Q: The target is the chaperone NapD from Planctomycetia, possibly a single domain of it: MIASVVATLEERVRPRQEIIHEISQMPDVEVGETVASGNRIPITIDSSSPNALEEITRRMQACEGVALVDIVFVHFENEPDESLAPATEGIN

The starting design is an 86-residue minibinder: SYRLKSVSLKDAKTGREVKILEVDAGVVERPDHVLVNWFLKVEEDGRVFYEYFFLKVRKKRPQPVRAIKLDPNGNPLYEITIRLVN

Predicted starting complex, target first:
């Protein structure tokens, strides 16, 4: 699944560029285009599950200078109405 | 280059189509995906709103692409369906 989130930064705590850099180093995270003056940062997250997404957003919110992480969009590629996940192979 | 071919919105609770009056879209291309941001001018209950969307779309994904916009409380607000052209 792919999620679109918005991180609200507290730039008084840390330089904006430092916060964005730390977020951009997280696995499966991409920071979108930002304006130089905005404290709301668009971010996309690739996640294997809703639980994994929650873990990633929790880690992101724990970054110093991140006040809030809001999930705005969720995009299920092969999951939403498909109970027919191909698990018939039984690999491992 | 990738461009937005079509977009539609449905109310996530009722399934009714939401009228889109205008679309202003930007696309940023990456090697294996595109980032799409756009403003939609929409009409609901006789009122006009602007909605902002930001999505990552993988190039190998079959179209149309479906996503769910959440309200501030995390509840589904809109189901969005998009098609891109290259």
């Amino acid at each position: 699944m792919i999620a679109s989130v918005v991180a609200t930064l507290e730039e008084r705590v840390r330089p904006r560029q430092e916060i964005i850099h730390e977020i951009s180093q997280m696995p499966d995270v991409e920071v979108g285009e930002t304006v130089a003056s905005g404290n709301r940062i668009p971010i996309t997250i690739d996640s294997s599950s809703p639980n994994a997404l929650e873990e990633i957003t929790r880690r992101m919110q724990a970054c110093e200078g991140v006040a809030l992480v809001d999930i705005v969009f969720v995009h299920f590629e092969n999951e939403p109405d498909e109970s027919l996940a191909p698990a018939t192979e039984g690999i491992n | 280059s990738y461009r937005l071919k079509s977009v539609s919105l449905k109310d996530a609770k009722t399934g009714r189509e939401v009228k889109i009056l205008e679309v202003d879209a930007g696309v940023v291309e990456r090697p294996d995906h595109v980032l799409v941001n756009w403003f939609l001018k929409v009409e609901e209950d006789g009122r006009v709103f602007y909605e902002y969307f930001f999505l990552k779309v993988r190039k190998k994904r079959p179209q149309p692409v479906r996503a769910i916009k959440l309200d501030p409380n995390g509840n589904p607000l809109y189901e969005i369906t998009i098609r891109l052209v290259n």

Where do they meet?

A: Mostly along the target's strands. Binder strand 4 lies across target I2, S4 and P42 to T44, while strand 5 pairs its backbone with target V72 and V74. Several binder side chains gather around target F73, and binder R30, K56 and R58 form salt bridges with the target's acidic E30, D46 and E77. All structures and binding changes here are computed, not measured. Each variant is made from the best binder so far, the template.

Q: Binder K56 rests against target I2 and T44 and forms a salt bridge with D46. Would K56→E make the binder better?

A: Probably not; it looks far worse. No reliable bound arrangement emerges. Reversing the charge likely replaces attraction to target D46 with repulsion.

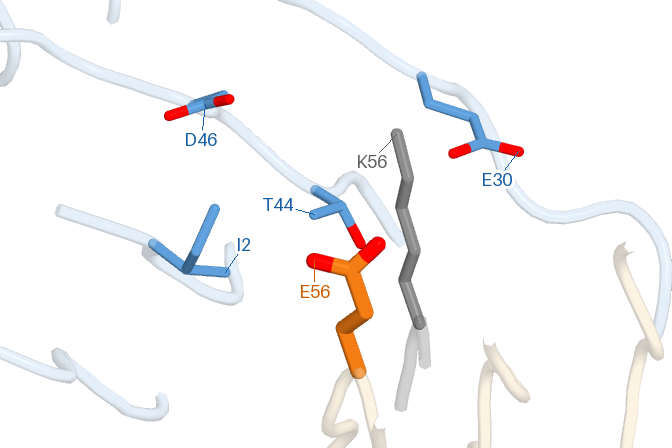
K56→E beside target I2, E30, T44 and D46, with the old side chain gray, the new one orange and target residues blue. The close-ups each come from a single predicted structure, whose polar contacts are dashed; the discussion ignores those that don't recur across predictions.

Q: Binder R66 only grazes target H75. Can I order R66→K without worrying about losing binding?

A: Yes, binding is predicted to hold steady. K66 gains a backbone hydrogen bond to target H75, and binder L35 meets target E30, without a clear benefit. The two positive side chains seem interchangeable, and the template stays.

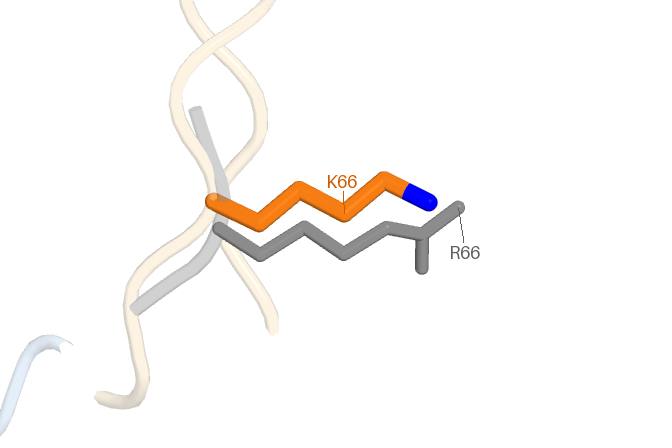
R66→K, with no target residue near enough to draw.

Q: Binder L70 contacts target I71 and V74, and its backbone pairs with V72. Is L70→A tolerated without loss of affinity?

A: No, predicted affinity falls, and the binder's placement becomes uncertain. Alanine is probably too small to cover that hydrophobic patch.

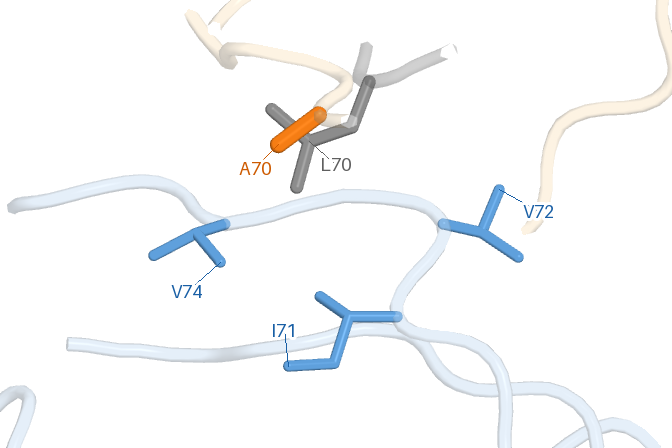
L70→A beside target I71, V72 and V74.

Q: Would L70→P, replacing the same leucine, make the binder better?

A: Probably not; it looks far worse, with no dependable model of the complex. Proline lacks a backbone amide hydrogen and fits strands poorly, so it likely disrupts the pairing as well as removing leucine's contacts.

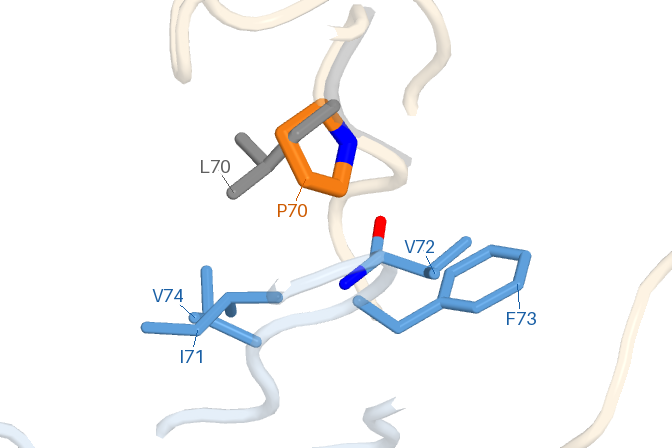
L70→P laid onto the template's pose, beside target I71, V72, F73 and V74.

Q: Binder A67 lightly brushes target F73, V74 and H75. Can I order A67→L without risking binding?

A: No, binding is expected to drop. The prediction settles on no clear pose. Leucine may need more room than this spot beside the paired strands offers.

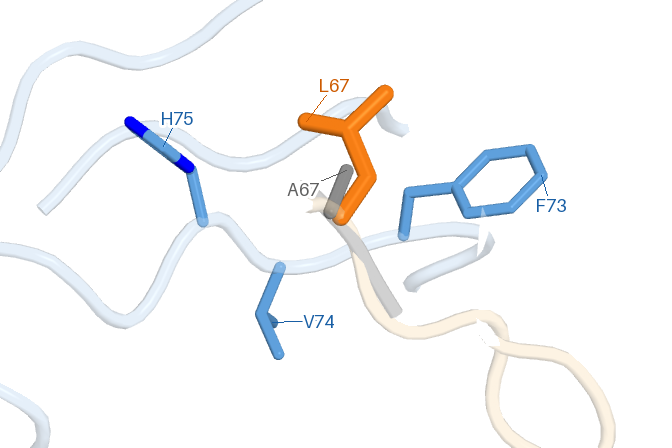
A67→L beside target F73, V74 and H75.

Q: Binder L35 skims target E30 and T44, while L70 covers target I71 and V74. Are L35→K and L70→W tolerated together?

A: No, the predicted loss of affinity is large, and the binder cannot be placed reliably. Tryptophan may be too bulky, or lysine may sit badly at position 35; the pair leaves the cause open.

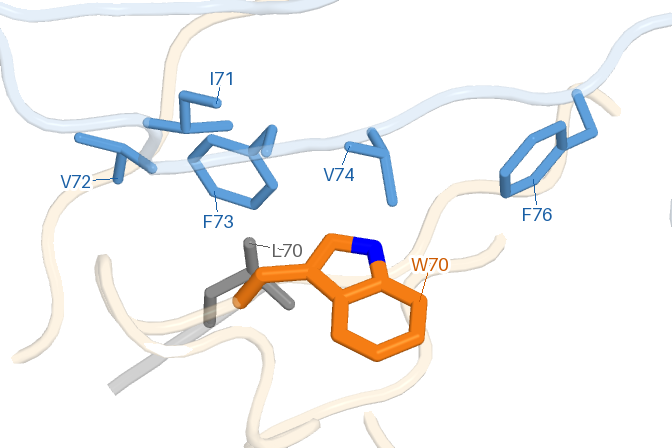
L70→W laid onto the template's pose, beside target I71 to V74 and F76.

Q: Binder F54 lies against target G32, P42, I43 and T44, with a backbone hydrogen bond to S4. Would F54→M make the binder better?

A: Probably, yes. Methionine keeps those contacts, while binder L35 settles against target E30 and binder A67 against target F73, although binder L70 loses its backbone bond to target V72. A flexible nonpolar chain may fit this surface better than a rigid ring. This variant becomes the template.

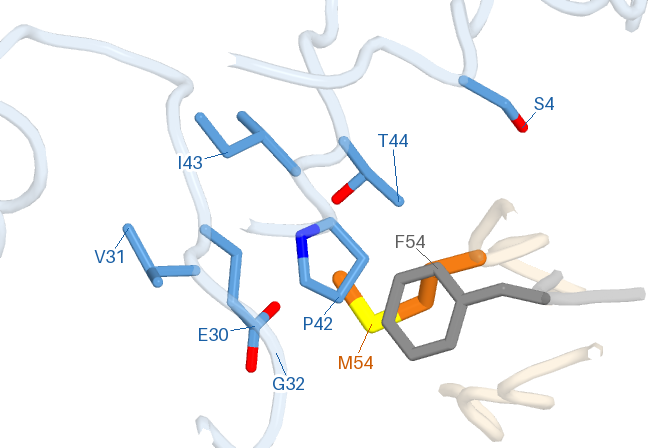
F54→M beside target S4, G32, P42, I43 and T44.

Q: Binder L55 now makes only faint contact with target S4, T44 and F73. Can I order L55→W without losing binding?

A: No, predicted binding drops. Tryptophan leans on target F73, and the backbone bond from binder L70 to target V72 returns, so the contacts don't explain the loss.

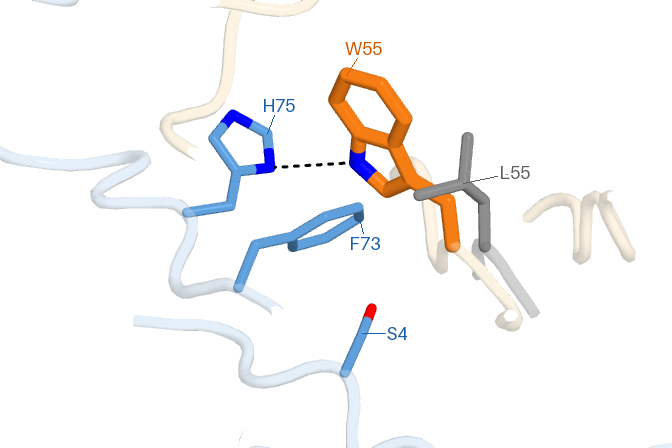
L55→W beside target S4, F73 and H75.

Q: Binder K56 still touches target I2 and T44 and pairs with D46. Is K56→Y tolerated without loss of affinity?

A: No, modelled affinity falls steeply, and no convincing pose remains. Both glutamate and tyrosine fare badly here, suggesting that the positive charge facing target D46 matters.

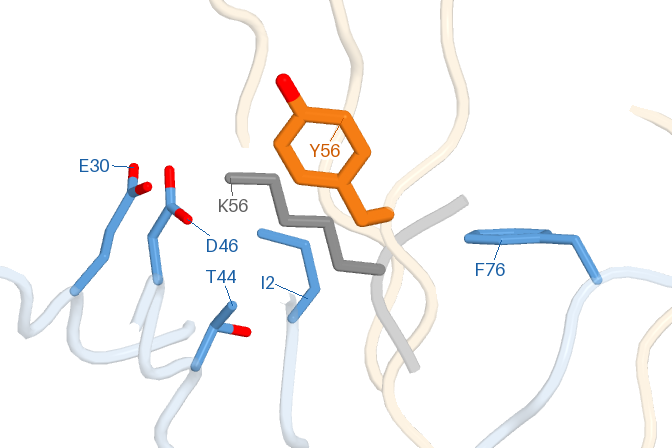
K56→Y beside target I2, E30, T44, D46 and F76.

Q: Binder M54 covers target G32 and P42 to T44. Would M54→Q make the binder better?

A: Probably not; it looks worse. Glutamine keeps the backbone bond to target S4 and adds hydrogen bonds to target T44 and the backbones of E30 and G32, but the packing goes. Those bonds probably don't repay the lost nonpolar contact and the cost of stripping water from an amide.

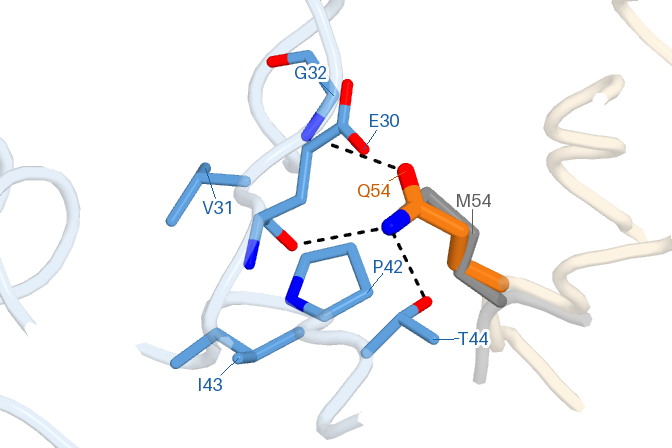
M54→Q beside target E30 to G32 and P42 to T44.

Q: Binder R66 just reaches target H75, and binder Y78 just reaches target F73. Can I safely order R66→E with Y78→F?

A: No, binding is predicted to drop sharply. E66 still grazes target H75, and F78 has no lasting target contact. Such small changes hardly explain the loss. A negative charge may be unwelcome near this acidic target, but neither mutation is tested alone.

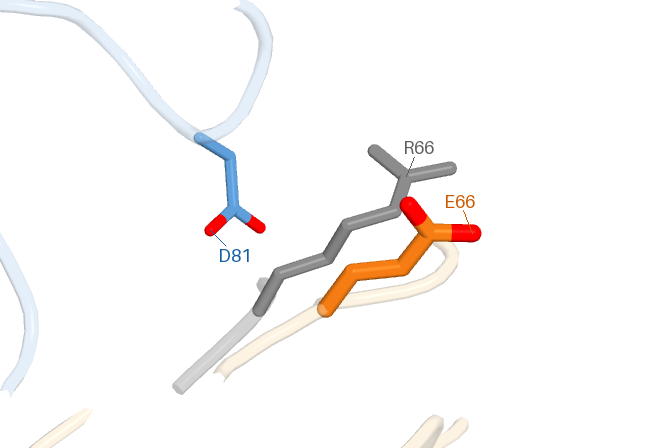
R66→E with target D81.

Q: Is L55→I tolerated, given that the binder's leucine only brushes target S4, T44 and F73?

A: Yes, with predicted affinity about unchanged. Isoleucine stays in light contact with target S4 and T44 but leaves F73. Its similar size and chemistry probably make the swap neutral, and the template keeps leucine.

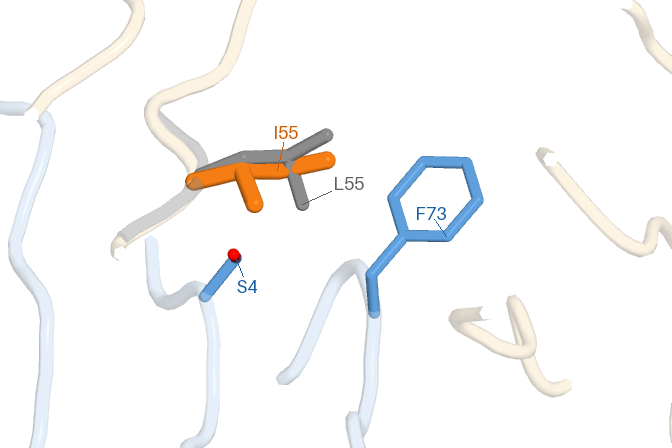
L55→I beside target S4 and F73.

Q: Binder N37 skims target G32, E33 and P42, and binder I68 pairs its backbone with target V74. Would N37→E with I68→T make the binder better?

A: Probably, yes. E37 hydrogen-bonds to the backbone of target T34 and rests on P42, T68 keeps the strand pairing, and binder M54 adds contact with target V31. Glutamate's longer reach may help, as may threonine's ease in strands, but the credit cannot be divided. Both mutations enter the template.

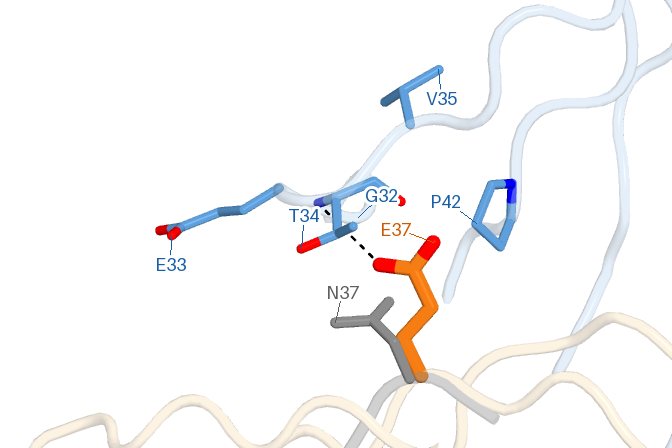
N37→E beside target G32 to V35 and P42.

Q: On this template, binder L55 still sits loosely by target S4, T44 and F73. Can I order L55→W here without losing binding?

A: No, computed binding drops again. Tryptophan meets target F73, but the binder shifts. Its K56 gains a salt bridge with target E30, while its T68 loses the backbone bond to target V74 and its I80 leaves target F73. The large ring may wedge that side of the interface apart.

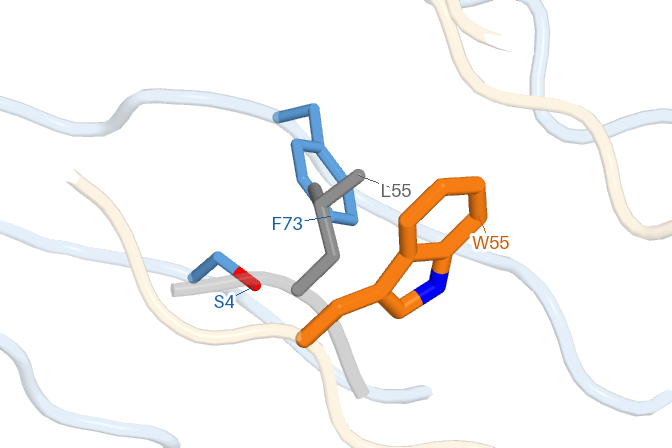
L55→W beside target S4 and F73.

Q: Binder R30 forms a salt bridge with target E30, and binder E37 engages target T34 and P42. Are R30→N and E37→Y tolerated together?

A: No, predicted affinity is much lower. N30 hardly reaches target E30, and Y37 lies against target V35 in place of the earlier contacts. Losing the salt bridge, the hydrogen bond or both could account for it.

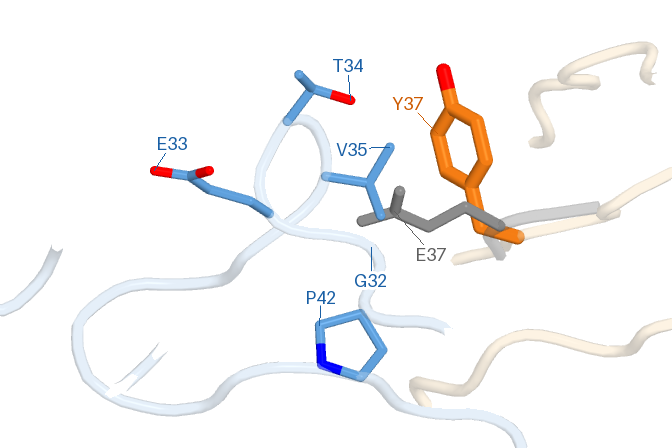
E37→Y beside target G32 to V35 and P42.

Q: Binder L70 now rests only on target V74. Would L70→F make the binder better?

A: Probably, yes. Phenylalanine keeps target V74 and extends to F76 and I91, while binder F53 gains contact with target S4. The ring likely covers more hydrophobic surface, consistent with alanine's poor showing. Tryptophan is larger still, but its result is entangled with L35→K. The template takes F70.

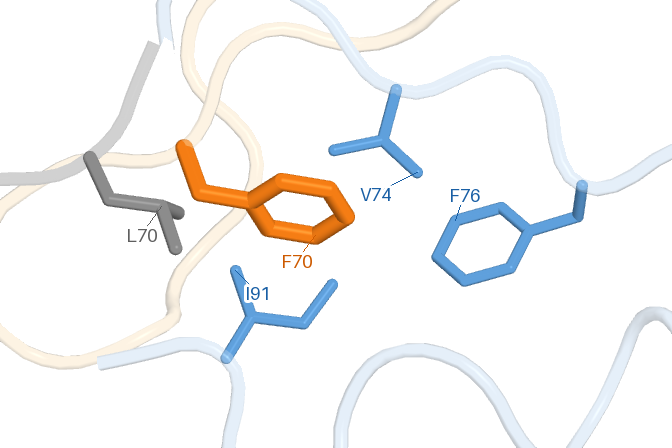
L70→F beside target V74, F76 and I91.

Q: Binder P76 sits in a loop with no persistent target contact. Can I order P76→E without worrying about losing binding?

A: Yes, binding is expected to stay about the same. Glutamate finds no regular partner either, probably because the position lies outside the interface. The template is unchanged.

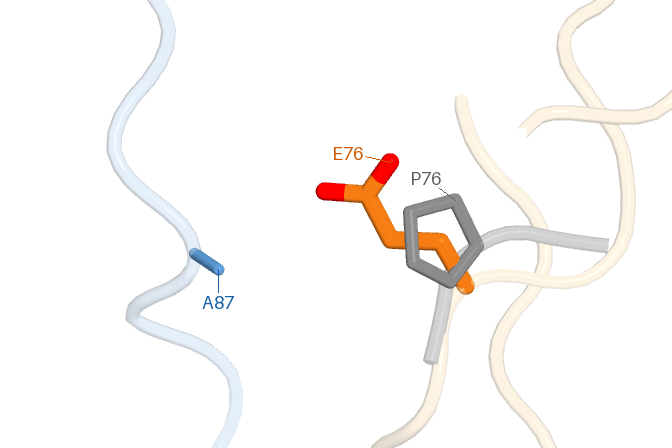
P76→E with target A87.

Q: Which design comes out best overall?

A: The one carrying N37→E, F54→M, I68→T and L70→F. It is predicted to bind far better than the start, and its interface is modelled with confidence. Its sequence is: SYRLKSVSLKDAKTGREVKILEVDAGVVERPDHVLVEWFLKVEEDGRVFYEYFMLKVRKKRPQPVRATKFDPNGNPLYEITIRLVN

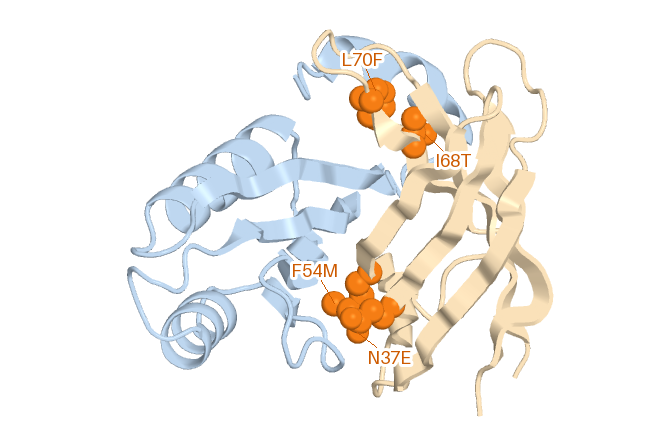
The whole final complex, with the target pale blue, the binder pale orange and side chains that differ from the start as orange spheres.

Q: What does this target want from a binder?

A: The predictions favor positive side chains facing its acidic residues. The clearest case is binder K56 at target D46. Binder R58 also pairs with target D46 and E77, and binder R30 with target E30 and E33, though neither arginine's contribution is isolated.

They also favor well-fitted nonpolar side chains: flexible methionine at binder 54, over target V31, G32 and P42 to T44, and phenylalanine at binder 70, against target V74, F76 and I91. Around target F73, they favor a small residue at binder 67 and leucine or isoleucine at 55, with the backbone of 68 paired to target V74. Binder E37, reaching target T34, and binder T68 are supported only as a pair.

On the binder, the predictions argue against removing the positive charge at 56, glutamine at 54, tryptophan at 55, leucine at 67, and alanine or proline at 70. Added contacts alone are a poor guide, since both Q54 and W55 make new ones while predicted binding falls.